Nanobody variants against small ribosomal subunit protein uS8

Target, uS8 from Hyphomicrobiales: MTDPLGDMLTRIRNALARRKSFVLAPYSVIRSKVLDVMQEEGYINGYVRVECGKGKYELKIELKYYKASPVIRNLKRISKSGRRIYVAVKDIPQVFNGLGITIISTSKGVMADHQARKCNVGGEVLCSIF

Starting nanobody, numbered sequentially along its chain: QVQLVESGGGLVQAGGSLRLSCTASGRTSTIYLVAWFRQAPGKEREFLATVDWDDGSTYYMDSVKGRFTISRDKGKNTVYLQMDSLKPEDTAVYYCTALSYSSSGSEYWGQGTQVTVSS

The predicted pose of the binder on its target:
């Protein structure tokens, strides 16, 4: 697959549309780091890595709802393999004046936009969550 | 840059309807999400609804769900907010906002349009 992170985000989006309690995605380090930020920011209940074969792992992602509505209102892949989006710290986008987040891959790790500003680092804008 | 212009506001009686329009101009090809917010006098801006520019999927806050409908027309670079069953508490300035992806990244806001609902 040409965009593993985009694939995971699409699986999450589809599962939320169907009101599933969880969704599976293949394991990778970048996927797990993005999920860590999503959990820390309150967009998912959590996730676990599960073995699904010899040396193969999946992420079981526990989806979050509030009063029967998905907590994630919109989930968008920003940087893609064919078109990467890099920003300096001063150019890190806000999502509706802070009501949402962007997740940024920086030299200091994968983090939310407000964390990247605190660390005074820019990076690649992976996705937008509202 | 992207410029957003709202229109369609005005005075309407309770129980009535209005349709707001938000027309985008400039580098509109980078828009990925559009939302409506409102701000009543003395209150903070309130998120109402959003539409995904690419697939048209929508999300509504409970306060307007069932009464308001957001939609978009990509050919006209326009987003609509159909507001039905209006109440006096819907009186506010309504703002259109758009998210754009680029290396400089940006969030754009219109100037707002006044909606007044009288009893």
């Amino acid at each position: 697959m040409t965009d593993p992170l985009g694939d995971m985000l699409t699986r999450i989006r589809n599962a939320l549309a169907r009101r599933k309690s969880f969704v599976l995605a293949p394991y990778s380090v970048i996927r797990s780091k993005v999920l860590d930020v999503m959990q820390e920011e309150g967009y998912i209940n959590g996730y676990v890595r599960v073995e699904c074969g010899k040396g193969k792992y999946e992420l079981k992602i526990e989806l979050k709802y509030y009063k029967a509505s998905p907590v994630i209102r919109n989930l968008k892949r920003i940087s893609k393999s064919g078109r990467r989006i890099y920003v300096a710290v001063k150019d890190i986008p806000q999502v509706f004046n802070g009501l949402g987040i962007t997740i940024i891959s920086t030299s200091k790790g994968v983090m939310a936009d407000h964390q990247a500003r605190k660390c005074n680092v820019g990076g690649e804008v992976l996705c937008s969550i509202f | 840059q992207v410029q957003l212009v709202e229109s369609g506001g005005g005075l309407v009686q309770a129980g009535g309807s209005l349709r707001l329009s938000c027309t985008a101009s400039g580098r509109t090809s980078t828009i990925y999400l559009v939302a409506w917010f409102r701000q009543a006098p003395g209150k903070e801006r309130e998120f109402l609804a959003t539409v995904d520019w690419d697939d048209g999927s929508t999300y509504y806050m409970d306060s307007v769900k069932g009464r308001f409908t957001i939609s978009r027309d990509k050919g006209k670079n326009t987003v609509y907010l159909q507001m039905d069953s209006l109440k006096p508490e819907d009186t506010a300035v309504y703002y259109c906002t758009a998210l754009s992806y680029s290396s400089s990244g940006s969030e754009y806001w219109g100037q707002g349009t006044q909606v007044t609902v009288s009893s």

All structures and binding effects here are computed, not measured, and may be mistaken.

Variant 1. L33I + S103P. Leu33 in the binder's CDR1 packs against target Asn74 and Phe96, while Ser103 in CDR3 grazes target Ile85, Tyr86, Val87 and Asp91. The predicted verdict is detrimental, so the starting design remains the reference. Ile33 keeps both partners, Pro103 has no steady contact, and binder Ser106 gains a hydrogen bond to the target's Gln94 backbone. Isoleucine's branching or proline's rigidity may be the cost.

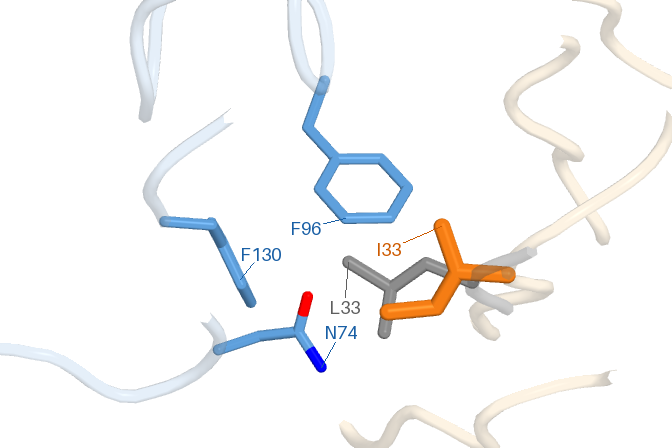
L33I beside target Asn74, Phe96 and Phe130, with the old side chain gray, the new one orange and target residues blue. Here and below, any dashes link polar atoms that lie close in one sampled model; the text counts only contacts that most of the models share.

Variant 2. D54N + L99F. Asp54 in CDR2 forms a salt bridge with target Lys76, and the binder's Leu99 in CDR3 rests on target Val95 and Phe96. In the model, this looks like a much worse binder than the reference. No reliable pose emerges. Asparagine gives up the charge, and phenylalanine may crowd target Phe96.

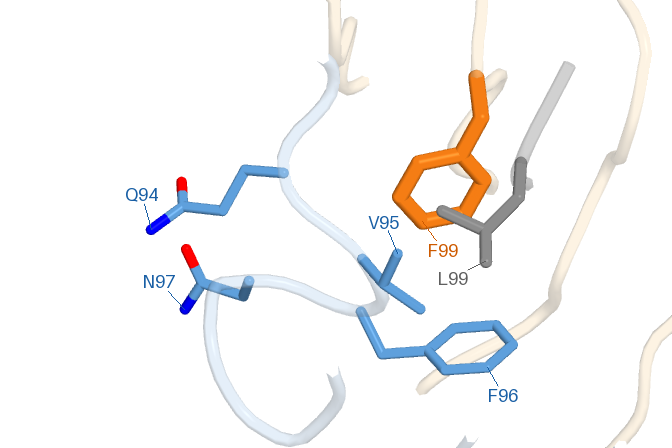
L99F beside target Gln94, Val95, Phe96 and Asn97.

Variant 3. L33Y + Y59N. Binder Leu33 contacts target Asn74 and Phe96, and Tyr59 in CDR2 lies against target Arg73. The pair is likely a major setback. The model cannot place the binder with confidence. Tyrosine may be too bulky at 33, and asparagine offers the arginine no aromatic face.

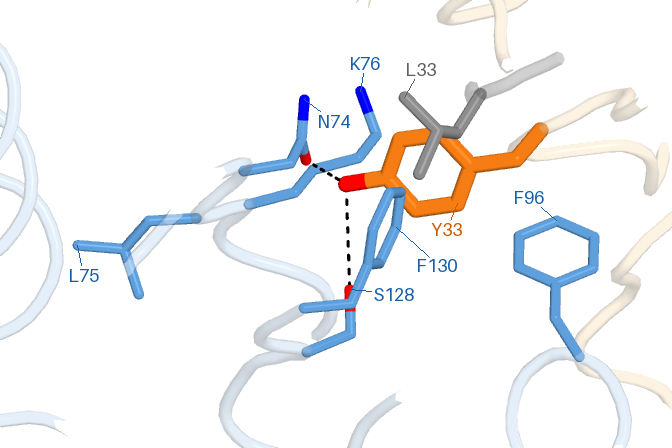
L33Y among target Asn74, Lys76, Phe96 and Phe130.

Variant 4. A35P + S103R. Ala35 in CDR1 touches target Phe96, and binder Ser103 skims target Ile85 to Val87 and Asp91. The computed verdict is strongly detrimental. The docking becomes uncertain, perhaps because proline disrupts the strand carrying position 35, though the long arginine could also interfere.

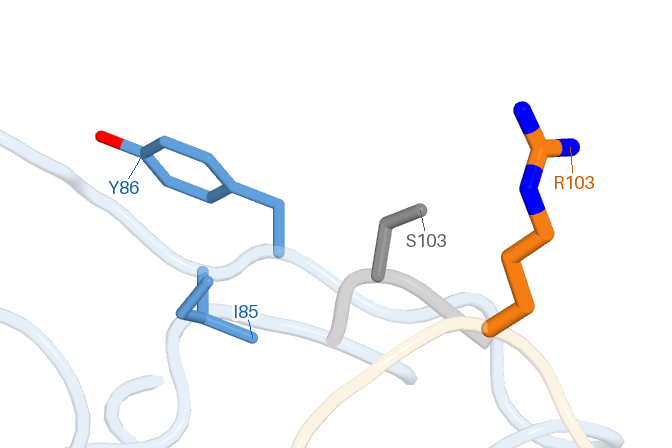
S103R, overlaid on the earlier design's pose, near target Ile85 and Tyr86.

Variant 5. Y32R + Y59L. Tyr32 in CDR1 packs against target Lys76 and Ile78 and hydrogen-bonds to Ser128, while binder Tyr59 meets target Arg73. The variant is predicted to bind far worse than the reference. No convincing complex forms. Two aromatic rings are gone, and Arg32 would bring a positive charge close to target Lys76.

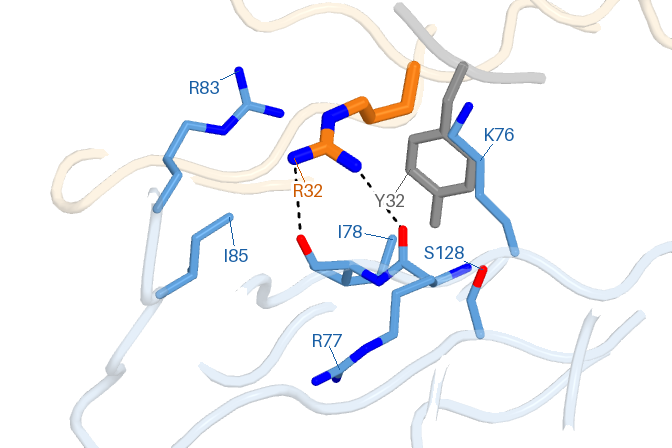
Y32R near target Lys76, Ile78, Arg83 and Ser128.

Variant 6. D54S + S104I. Binder Asp54 pairs with target Lys76, and Ser104 in CDR3 only brushes target Asp91. This is likely a setback. Ser54 hydrogen-bonds to the lysine, and Ile104 stays peripheral. Binder Tyr59 gains a hydrogen bond to the target's Pro70 backbone, while binder Thr50 leaves target Phe130. A neutral hydrogen bond may be a poor substitute for the salt bridge.

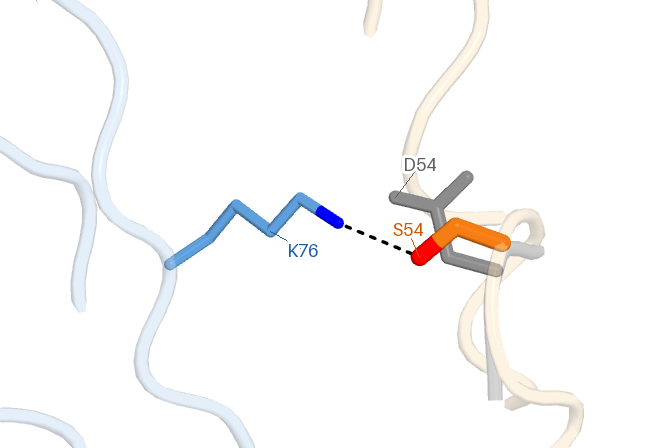
D54S beside target Lys76.

Variant 7. D52N + S103I. Asp52 in CDR2 hydrogen-bonds to target Asn74 and forms a salt bridge with Lys76; binder Ser103 lightly touches the target's Ile85 region. The predicted effect is severely detrimental. There is no dependable pose. Asparagine keeps aspartate's shape but not its charge, which may be decisive, although Ile103 could contribute.

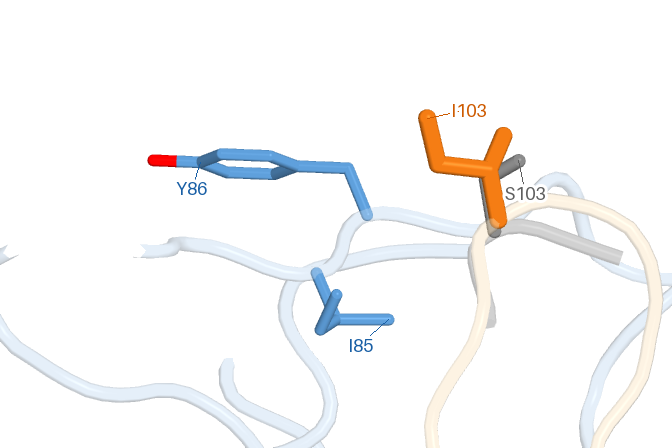
S103I near target Ile85 and Tyr86.

Variant 8. L99V + E107D. In CDR3, Leu99 contacts target Val95 and Phe96, while Glu107 packs against Phe96 and hydrogen-bonds to the backbone of target Phe96 and Asn97. This looks like a better binder in the model and becomes the reference. Both shorter side chains keep their contacts. Binder Tyr101 now reaches target Ile85, and framework Trp109 reaches target Phe96. One or both edits may let CDR3 settle closer.

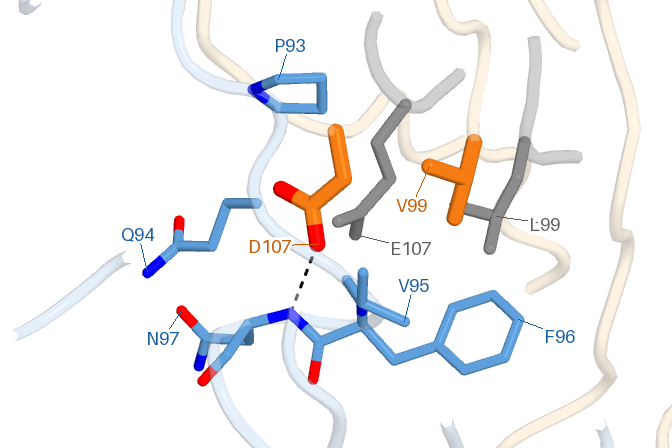
L99V + E107D along target Pro93 to Asn97.

Variant 9. Y59L + S104R. Binder Tyr59 rests on target Arg73, and binder Ser104 grazes target Asp91. The combination is likely a large setback. Leu59 still meets the arginine, Arg104 only skims target Lys90 and Asp91, and binder Asp52 loses its hydrogen bond to target Asn74. Leucine may support CDR2 less well than a flat ring does.

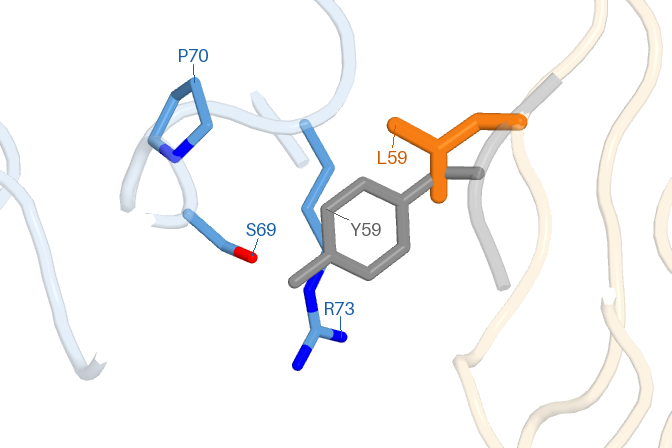
Y59L near target Ser69, Pro70 and Arg73.

Variant 10. L33M + S104Y. Binder Leu33 sits against target Asn74 and Phe96, with binder Ser104 marginally touching target Asp91. The modelled verdict is detrimental. Met33 keeps both partners, Tyr104 just brushes target Lys90 and Asp91, and binder Trp109 loses contact with target Phe96. The added bulk seems to buy no useful packing.

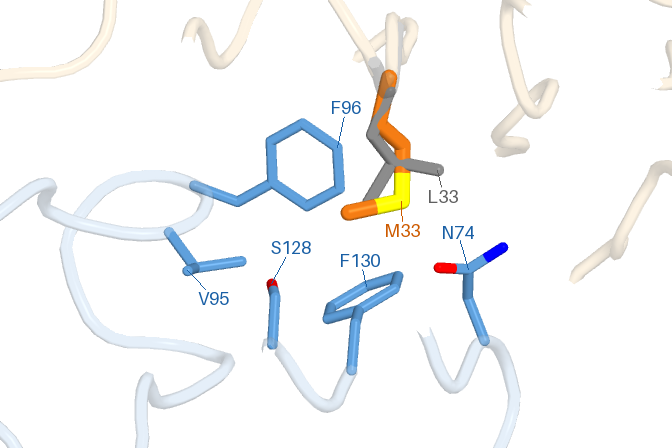
L33M among target Asn74, Val95, Phe96 and Phe130.

Variant 11. L33R + G105R. Binder Leu33 packs against target Asn74 and Phe96, and Gly105 in CDR3 passes close to target Lys90, Asp91, Ile92 and Gln94. The prediction is for much poorer binding than the reference. The model finds no trustworthy placement. Arg33 would push a charge into a largely nonpolar patch, and Arg105 may crowd the target loop.

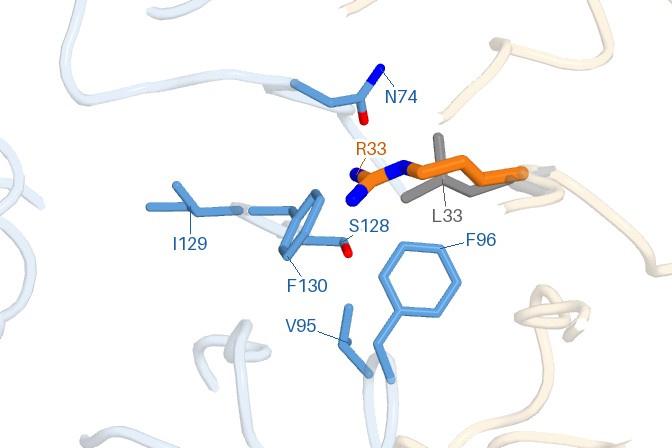
L33R, overlaid on the earlier design's pose, near target Asn74, Phe96 and Phe130.

Variant 12. D52Y + V99Q. Binder Asp52 engages target Asn74 and Lys76, and binder Val99 lies on target Val95 and Phe96. These edits are likely a severe setback. The pose is unresolved. As in variant 7, position 52 loses its charge, and here a polar amide also confronts hydrophobic target residues.

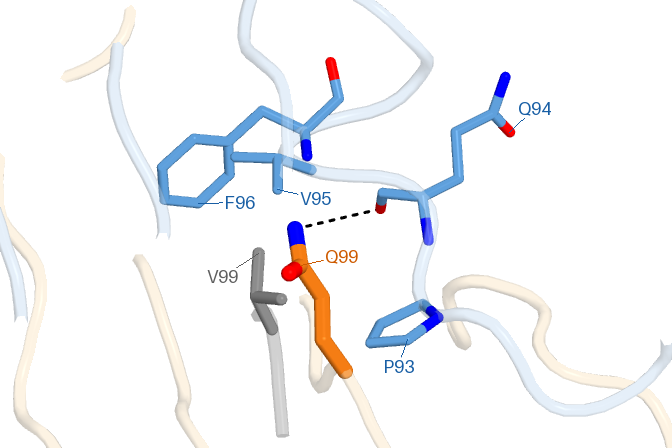
V99Q beside target Pro93 to Phe96.

Variant 13. T50N + S106G. Thr50 in CDR2 packs against target Phe130, while Ser106 in CDR3 has no lasting contact. The predicted verdict is beneficial, and this becomes the reference. Asn50 lightly touches target Arg73, Asn74 and Phe130, and Gly106 grazes target Pro93 and Gln94. Binder Asp107 gains a backbone-to-backbone hydrogen bond with Gln94. Glycine may allow a closer approach, but the two edits are not separated.

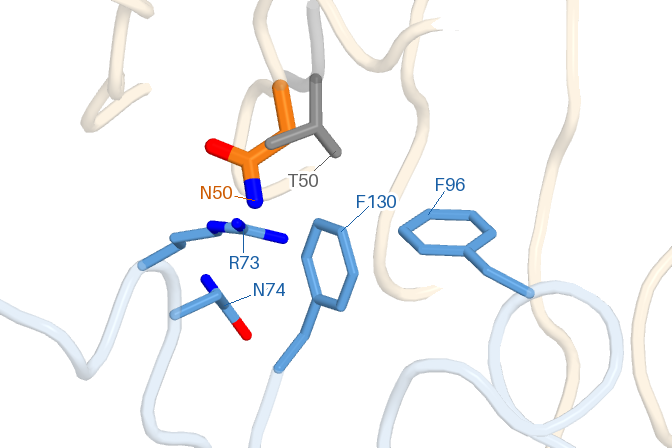
T50N near target Arg73, Asn74, Phe96 and Phe130.

Variant 14. L33M + G106S. Binder Leu33 contacts target Asn74 and Phe96, and binder Gly106 skims target Pro93 and Gln94. This looks like a far weaker binder than the reference in the model. Met33 also touches target Phe130, and Ser106 grazes only Gln94. Binder Tyr101 leaves target Ile85, and binder Asp107 loses its backbone bond to Gln94. Restoring serine may displace CDR3, though L33M also accompanied a loss in variant 10.

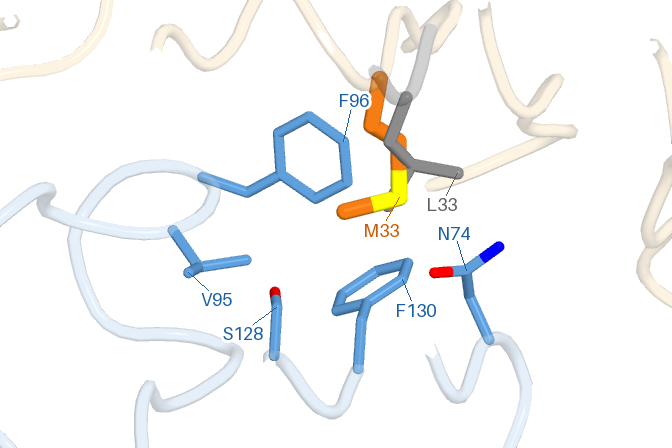
L33M beside target Asn74, Phe96, Ser128 and Phe130.

Variant 15. Y59R + G106L. Binder Tyr59 packs against target Arg73 and hydrogen-bonds to the Pro70 backbone, while binder Gly106 lies near target Pro93 and Gln94. The pair is likely a substantial setback. No credible pose remains. Arg59 would face another arginine, and leucine may not fit where glycine approaches the target.

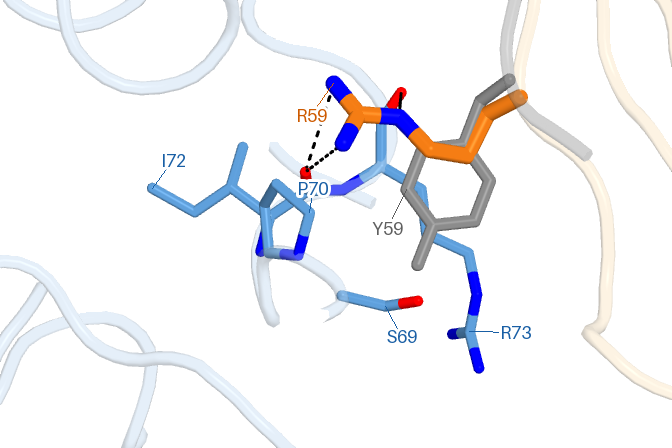
Y59R near target Ser69, Pro70, Ile72 and Arg73.

Variant 16. T97A + S103G. In CDR3, Thr97 packs against target Phe96, and Ser103 faintly contacts target Asp91. The computed verdict is beneficial, making this the reference. Ala97 and Gly103 keep those contacts, while binder Asp107 loses its backbone bond to target Gln94. The contacts do not explain the gain; smaller residues may simply ease the fit.

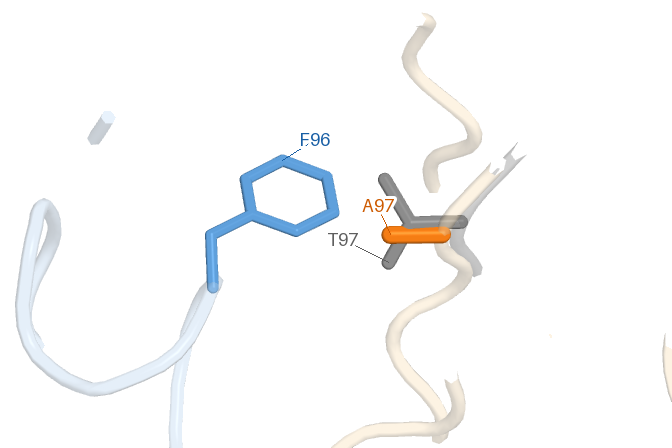
T97A beside target Phe96.

Variant 17. N50Y + D107S. Binder Asn50 brushes target Arg73, Asn74 and Phe130. Binder Asp107 packs against target Gln94 and Phe96 and hydrogen-bonds to the backbone of Phe96 and Asn97. The variant is predicted to bind worse than the reference. Tyr50 packs against all three of its neighbours and hydrogen-bonds to target Arg73 and Asn74. Ser107 bonds to target Gln94 and Asn97, and binder Trp109 also to Asn97. However, position 107 lets go of target Phe96, and the binder's Leu33, Asp52 and Tyr59 lose their links to target Phe130, Asn74 and Pro70, respectively. The new contacts apparently displace more valuable ones.

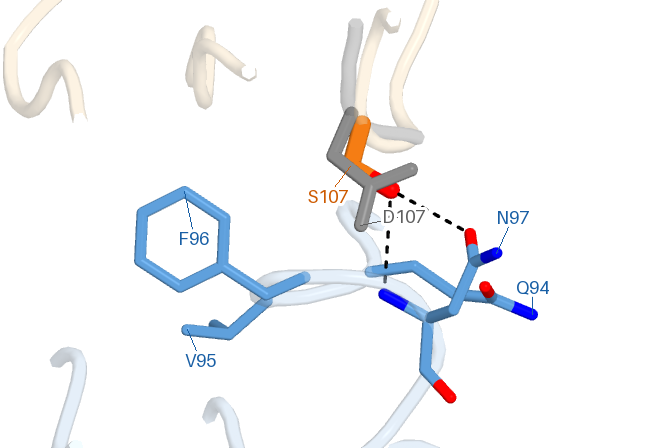
D107S along target Gln94 to Asn97.

The best design is variant 16, carrying T50N + T97A + L99V + S103G + S106G + E107D. It is predicted to bind far better than the start, with a confidently modelled interface.

Final sequence: QVQLVESGGGLVQAGGSLRLSCTASGRTSTIYLVAWFRQAPGKEREFLANVDWDDGSTYYMDSVKGRFTISRDKGKNTVYLQMDSLKPEDTAVYYCAAVSYSGSGGDYWGQGTQVTVSS

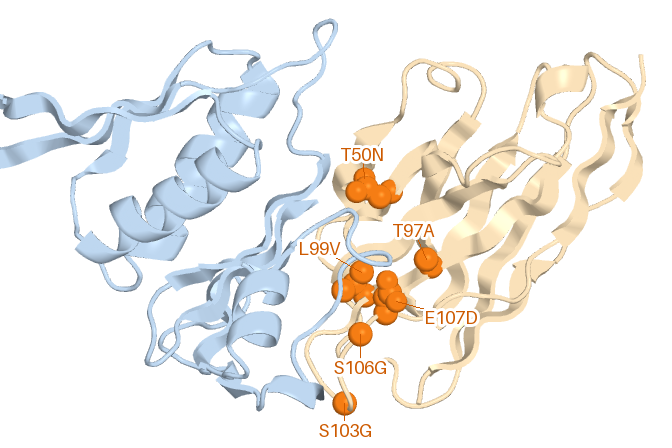
The final complex, with the target pale blue, the binder pale orange and side chains that differ from the start as orange spheres.

The predictions favor a snug, mostly nonpolar cradle for target Phe96, built from binder Leu33, Ala35, Phe37, Ala97, Val99 and Trp109, with Asp107 bonding to the backbone of target Phe96 and Asn97. On the target's basic side, they favor acidic binder residues at 52 and 54 facing Lys76, and aromatics at 47 and 59 against Arg73. Binder Tyr32 and Tyr101 cover target Ile78, and the best design has glycines at 103 and 106 in CDR3.

The predictions argue against neutralizing the CDR2 aspartates, replacing Leu33 or Tyr59, placing arginine near the target's positive charges, and adding bulk at binder positions 99 or 103 to 106. Every edit comes paired with another, so these preferences are inferences, but the modelled gains consistently accompany smaller CDR3 side chains.